Designing a minibinder for choloylglycine hydrolase

The target is choloylglycine hydrolase from an unclassified Geomicrobium.

Target sequence: MGRLSPRKVARLVSGNFGIPGDYSSPSRFVRAAFLRNHIEEAITEIDGLRNAIHILDYCNVARGADIEAGEPSYTLYTSAMCSQTGTYYYYPYSNNQINAVNLFNEDLNGTDPIRIKVPLIQTINYQNEK

Starting binder: MSKVFFLFLAKQEKNEEKYFPEESAEIYIDPKKVNDFLEKQDKEISDEELEKLFLGMSRLIYKKKKN

Structure prediction before any mutation:
Amino acid sequence: MGRLSPRKVARLVSGNFGIPGDYSSPSRFVRAAFLRNHIEEAITEIDGLRNAIHILDYCNVARGADIEAGEPSYTLYTSAMCSQTGTYYYYPYSNNQINAVNLFNEDLNGTDPIRIKVPLIQTINYQNEK
Amino acid sequence: MSKVFFLFLAKQEKNEEKYFPEESAEIYIDPKKVNDFLEKQDKEISDEELEKLFLGMSRLIYKKKKN
């Protein structure tokens, strides 16, 4: 078979057609699997982080959009880790600036949990106020 | 032969009280479970077990602002 016509290519570009969009766990799993199978491979750790966040954001639930048993259900935080560097990335619902902790820089010989504050107020980087 | 390991965690909380952006939060990291993860990540274990180790080594905890 030869190359697809422009109309056929346009139909194929609607690649998530028929993917379930509701907030149930099976639907979120299907959406994550779809993106993971199609997203560009990352070459750098930062590009890999951006890819992971794209996948996770496709599964985010905004507060108020999903009611389970009469109560709001929503994504409390997002996290990802690069095991090669030990870098753990995270951000809470209220502040999507990405935080990072390098786990290799912590004292892993202690028995007490390591506790690090999470900034909850949205960081905004104004480009015209300095 | 090192793995680039990206696990995602999207946590949903049912029956949560009002969201309060001024509340504090901390991430808790369990050093023992981090060490367990580092020991096992290059070994032959199931994806399910590896995910369990990842989910268990840290968690983000919101602290209530109501007293």
């Amino acid at each position: 078979m030869g190359r697809l016509s422009p109309r056929k290519v346009a139909r194929l570009v609607s690649g998530n057609f028929g993917i379930p969009g509701d907030y149930s766990s099976p639907s979120r799993f299907v959406r994550a699997a779809f993106l993971r199978n199609h997203i560009e491979e990352a070459i750098t750790e930062i590009d890999g982080l951006r890819n992971a966040i794209h996948i996770l954001d496709y599964c985010n639930v905004a507060r108020g959009a999903d009611i389970e048993a009469g109560e709001p259900s929503y994504t409390l935080y997002t996290s990802a880790m690069c095991s090669q560097t030990g870098t753990y990335y995270y951000y809470p619902y209220s502040n999507n600036q990405i935080n990072a902790v390098n786990l290799f820089n912590e004292d892993l010989n202690g028995t007490d949990p390591i506790r690090i504050k999470v900034p909850l107020i949205q960081t905004i980087n104004y480009q015209n106020e300095k | 032969m090192s793995k680039v390991f990206f696990l995602f965690l999207a946590k949903q909380e049912k029956n949560e009280e009002k969201y309060f952006p001024e509340e504090s939060a901390e991430i808790y990291i369990d050093p023992k479970k981090v060490n367990d993860f580092l020991e096992k990540q290059d070994k032959e274990i199931s994806d399910e077990e590896l995910e369990k180790l990842f989910l268990g080594m840290s968690r983000l905890i919101y602290k209530k602002k109501k007293n």

All structures and binding effects described here are computed predictions, not measurements.

1. Leu9Lys, Tyr19Phe and Leu60Ala give a binder that is predicted to bind worse than the starting design, our first reference. In that design, strand residues Leu9 and Leu60 both rest against the target's Tyr77, with Leu60 also reaching Val118, while Tyr19 only grazes the target. Losing both leucines may weaken this hydrophobic contact, but the variant has no reliable pose to inspect.

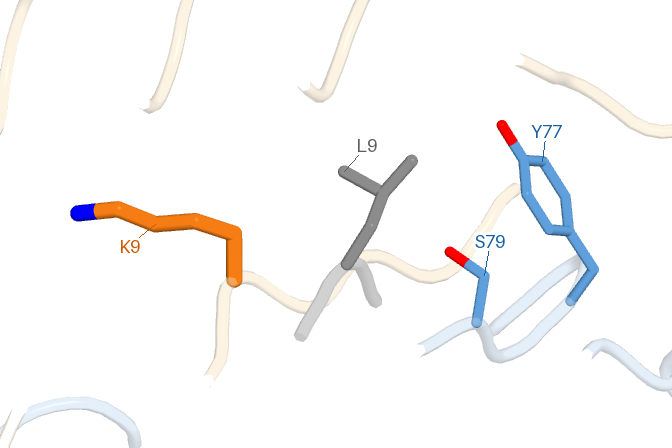
Leu9Lys overlaid on the reference pose near target Tyr77 and Ser79, with the old side chain gray, the new one orange and target residues blue. Here and below, any dashes link polar atoms that lie close in one sampled model; the text counts only contacts that most of the models share.

2. With Glu16Ser, Glu26Asp and Ile29Arg, predicted binding is far worse, and the binder cannot be placed with confidence. Loop residue Glu16 had little contact, whereas Glu26 lay against target Arg115 and Ile116. Ile29 paired its backbone with target Ile114 and leaned on Leu103, so a charged arginine in that greasy spot is a plausible culprit.

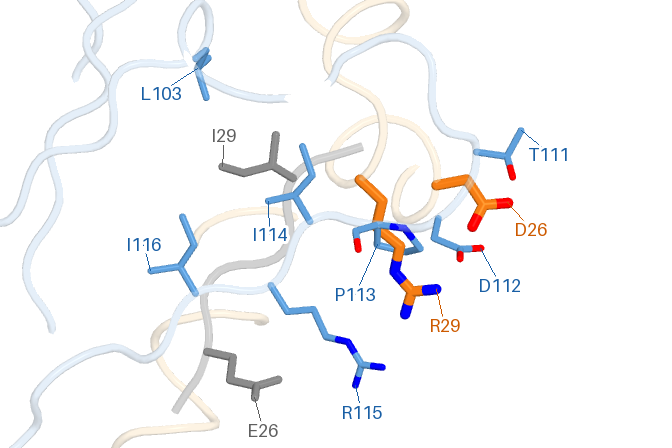
Ile29Arg and Glu26Asp overlaid on the reference pose near target Leu103 and Ile114 to Ile116.

3. Leu9Gln alone is predicted to bind better and becomes the reference. Where leucine lay against the target's Tyr77, glutamine nestles among Leu56, Cys59, Thr75 and Thr78, hydrogen bonding to Asn60, Thr78 and the Leu56 backbone. Its amide can both donate and accept hydrogen bonds, which seems to suit this partly polar pocket.

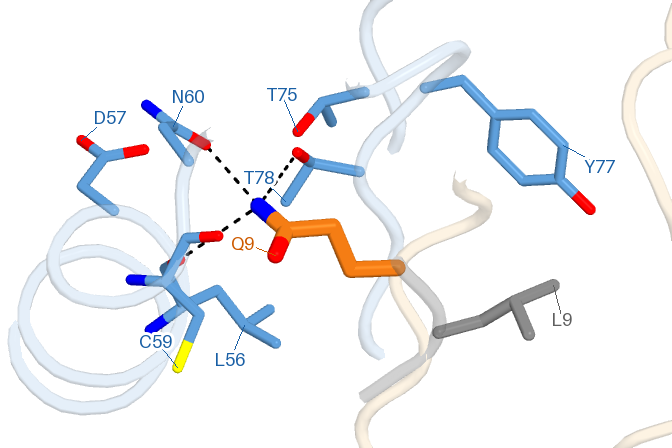
Leu9Gln with target Leu56, Asn60, Tyr77 and Thr78.

4. Gln12Phe, Glu16Met and Ala25Leu together are predicted to bind worse. In the binder's loop, Phe12 keeps glutamine's backbone bonds to target Ser73 and Tyr74 but no longer packs against Ser73 or Leu76. Met16 finds no lasting partner, and Leu25 merely repeats alanine's contacts with target Val118 and Leu120. The added hydrophobic bulk apparently buys nothing.

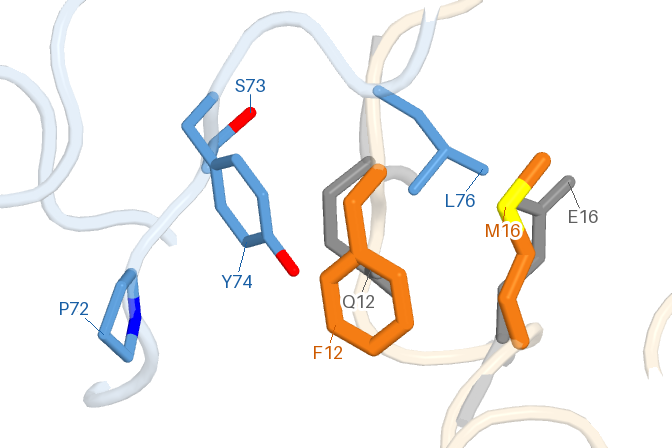
Gln12Phe and Glu16Met near target Ser73, Tyr74 and Leu76.

5. This step combines Leu7Phe, Gln9Met, Pro31Phe and Arg59Trp, and the model binds worse. Phe7 leaves the target's Ala52, Leu56 and Ala80, and Met9 cannot make glutamine's side-chain hydrogen bonds. The pose shifts, with these residues now pairing with the target backbone at Met81 and Ser79. Phe31 stays on target Leu108 and Ile114, and Trp59 finds Pro113, seemingly too little compensation.

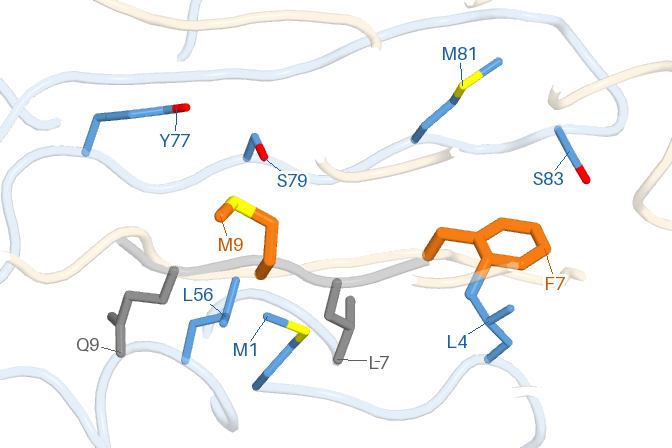
Gln9Met and Leu7Phe near target Leu56, Ser79 and Met81.

6. After Val4Ala, Glu23Pro and Ala25Asn, the design is predicted to bind far worse, and no dependable pose emerges. Val4 had gripped target Ser83 and Gln84, largely through its backbone. Proline at 23 could distort the binder's second strand, and asparagine at 25 may be too polar for target Val118 and Leu120, but the effects cannot be separated.

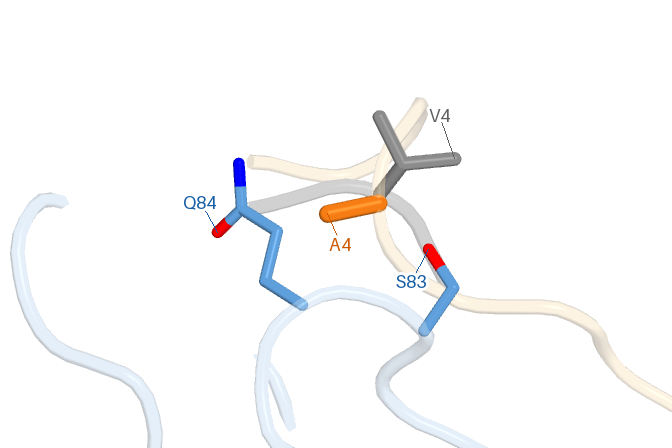
Val4Ala with target Ser83 and Gln84.

7. Lys11Tyr, Ile27Leu and Asn35Lys are predicted to bind better, and all are kept. Lys11 formed salt bridges with target Asp66 and Glu68 but sat close to the like-charged Arg28. Tyrosine instead packs against and hydrogen bonds to that arginine, and also bonds to the Cys59 backbone, plausibly a more comfortable arrangement. Leu27 trades target Val118 for Tyr88 and Val101 while keeping Tyr90. On the helix, Lys35 hydrogen bonds to target Asn109 rather than the Leu108 backbone.

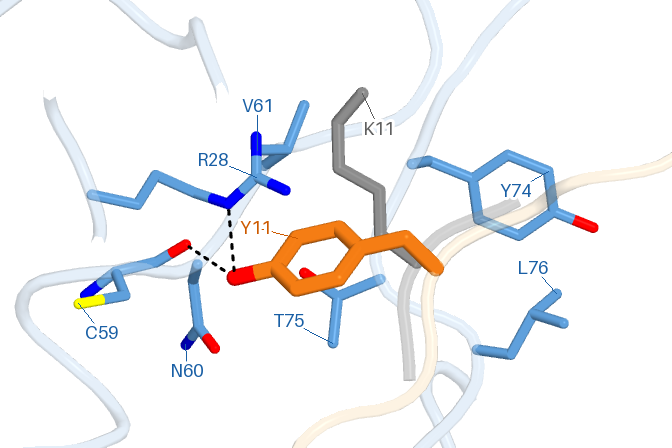
Lys11Tyr with target Arg28, Cys59, Val61 and Thr75.

8. Met1Gln, Ser2Ala and Tyr28Val yield a design expected to bind better, which takes over as the reference. Position 1 still just brushes target Ile43, Ala2 replaces a hydrogen bond to target Glu41 with packing, and Val28 keeps target Arg115 but loses Pro113. These contacts hardly explain the gain. It may arise nearby, where the binder's Lys3 now pairs with the target backbone at Ala42.

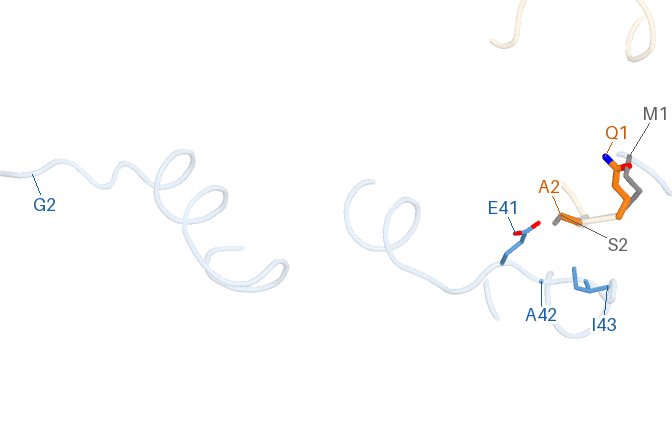
Ser2Ala and Met1Gln beside target Glu41, Ala42 and Ile43.

9. For Phe8Pro, Glu22Asn and Leu38Thr, the prediction is far worse binding. Phe8, in the first strand, packed on target Tyr77 and made backbone hydrogen bonds to Ser79. Proline has no backbone NH to donate, and these contacts vanish, making it the likeliest cause. Position 22 had little contact to lose, and Thr38 still touches target Phe104.

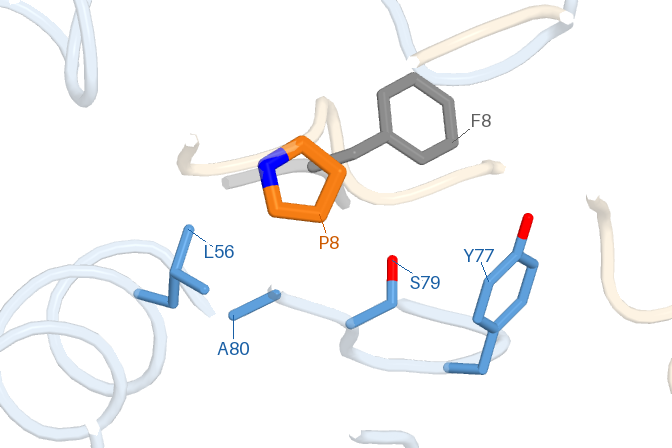
Phe8Pro near target Leu56, Tyr77 and Ser79.

10. The variant carrying Ala10Gly, Tyr19Phe and Phe54Ile is predicted to bind worse. Gly10 preserves backbone pairing with target Leu76 and Tyr77 but lacks the methyl group that touched Tyr77. Phe19 loses the target's Pro72, and Ile54 keeps Met81 but loses Tyr88. Each mutation gives up some packing, so the cost may be shared.

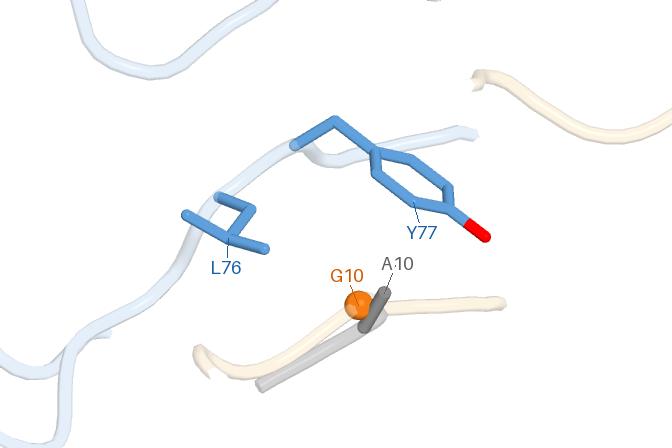
Ala10Gly with target Leu76 and Tyr77.

11. Gln12Arg on its own leaves predicted binding about the same, and the reference stays. Arginine reproduces glutamine's backbone bonds to target Ser73 and Tyr74 and its packing on Tyr74 and Leu76. The new charge finds no partner in this model.

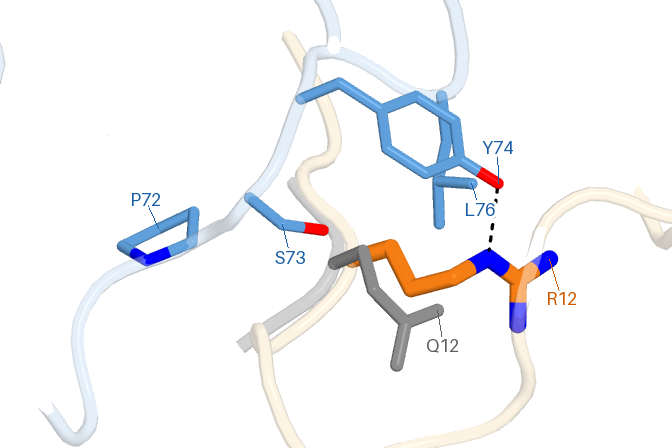
Gln12Arg near target Ser73, Tyr74 and Leu76.

12. The single mutation Phe54Leu is predicted to bind worse. From the binder's second helix, phenylalanine spans target Met81 and Tyr88, whereas leucine scarcely reaches Met81. Isoleucine also lost Tyr88 in step 10, suggesting that this site needs the reach of an aromatic ring.

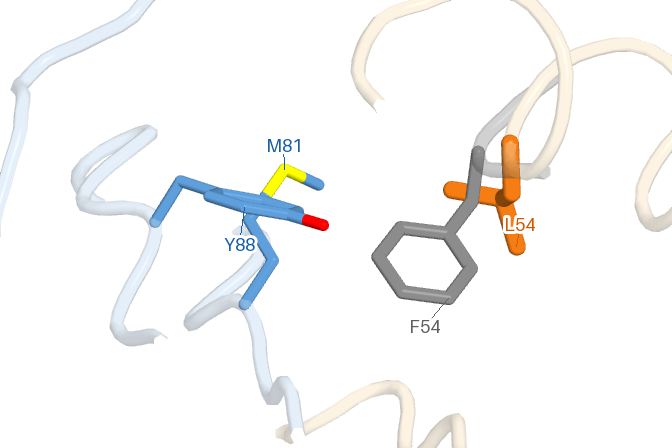
Phe54Leu with target Met81 and Tyr88.

13. Glu22Lys, Phe37Tyr and Gln41Ala make little difference to predicted binding and are not kept. Tyr37 stays on target Met81 and Phe104 and adds a hydrogen bond to the Ser83 backbone, while Ala41 gives up glutamine's bond to that same residue. The changes may cancel, and Lys22 remains at the fringe of the interface.

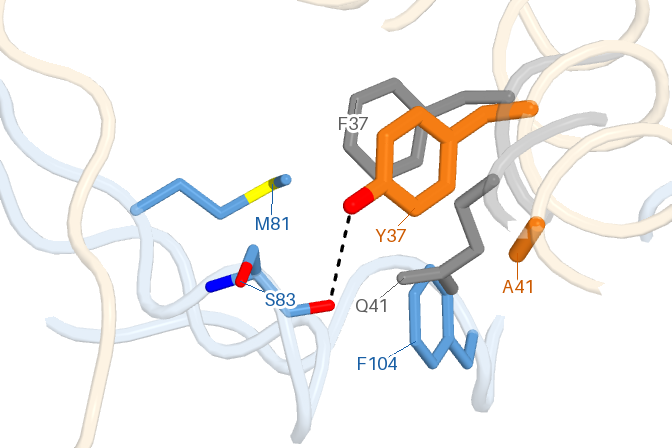
Phe37Tyr and Gln41Ala near target Met81, Ser83 and Phe104.

14. With Leu38Tyr, predicted binding is essentially unchanged, so leucine stays. Tyrosine retains target Phe104 and adds packing and a hydrogen bond at Ser83. However, its helix neighbors Val34 and Phe37 lose touch with Phe104, which may offset the gain.

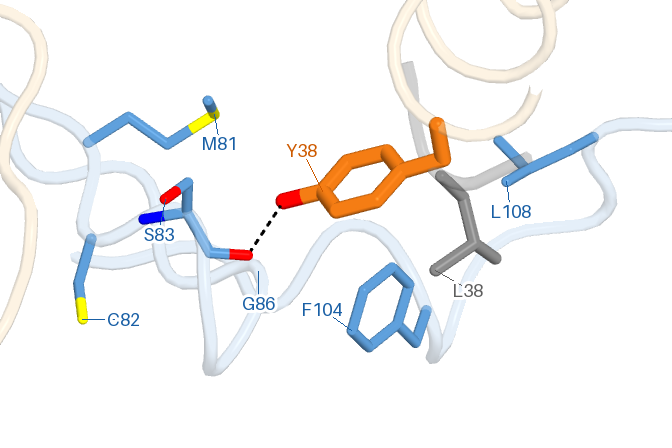
Leu38Tyr near target Ser83 and Phe104.

15. Lys3Asn, Phe8Leu, Met57Trp and Tyr62His are together predicted to bind far worse. Asn3 loses backbone pairing with target Ala42, and Leu8 keeps its bonds to target Ser79 but not the packing on Tyr77. Trp57 moves from the target's Met81 and Leu103 to Tyr77, Tyr90, Pro92 and Val118, while His62 loses tyrosine's hold on Leu76 and Tyr93. With such widespread disruption, no one mutation can be blamed.

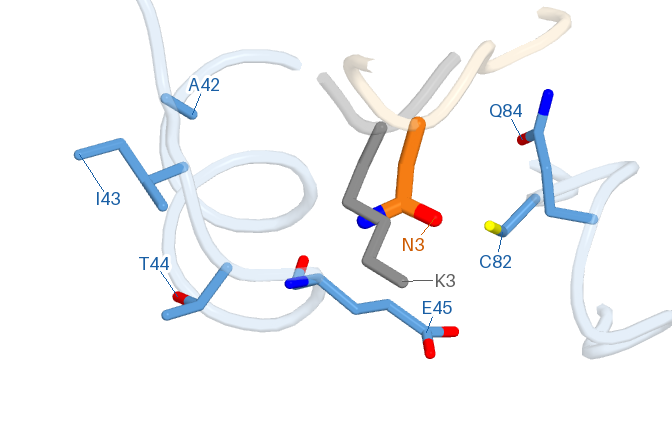
Lys3Asn near target Ala42, Thr44, Glu45 and Cys82.

16. Gln12Arg, Glu48Asn, Leu60Ile and Tyr62Phe produce a design predicted to bind better, and all carry forward. Arg12 now forms a salt bridge with target Glu71, while position 48 still has no steady contact. In the third strand, Ile60 adds target Tyr90 to Tyr77 and Val118, and Phe62 trades hydrogen bonds for broader packing across Leu76, Tyr77 and Pro92. Since Gln12Arg alone was neutral, the gain probably depends on the other mutations, perhaps through this snugger hydrophobic fit.

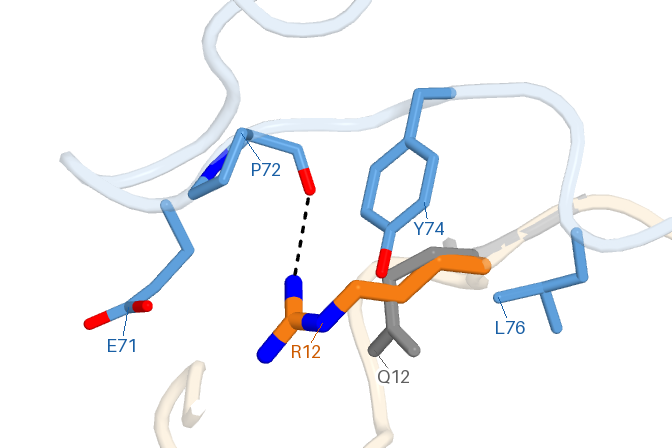
Gln12Arg with target Glu71, Pro72, Tyr74 and Leu76.

The best design is the one from step 16, which also carries the mutations from steps 3, 7 and 8. It is predicted to bind far better than the starting design, with a confidently modelled interface.

Final binder: QAKVFFLFQAYREKNEEKYFPEESAELVIDPKKVKDFLEKQDKEISDNELEKLFLGMSRIIFKKKKN

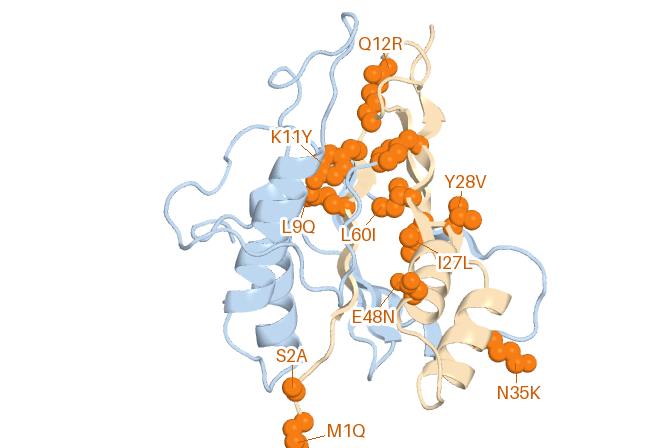
The final complex, with the target pale blue, the binder pale orange and side chains that differ from the start as orange spheres.

What does this target want? The predictions favor a binder that pairs with its backbone along two stretches: binder residues 3 to 12 with target Ala42 and Tyr74 to Ser83, and binder residues 25 to 29 with target Ile114 to Val118. Along the first, they favor phenylalanine at 8, glutamine at 9 for the pocket by target Asn60 and Thr78, alanine at 10, and tyrosine at 11 facing target Arg28.

Elsewhere, the models mostly favor hydrophobic side chains: Phe54 across target Met81 and Tyr88, Ile60 and Phe62 around target Tyr77, Leu27 on target Tyr88 and Tyr90, and Ile29, Val34, Phe37 and Leu38 around target Leu103 and Phe104. Tyrosine appears tolerated at 37 or 38.

The predictions argue against proline or glycine in the first strand, lysine or methionine at 9, a charge at 29, alanine at 60 and smaller aliphatic residues at 54. Only Gln9's benefit and Leu54's cost were seen in isolation, so the preferences drawn from combined mutations are more tentative.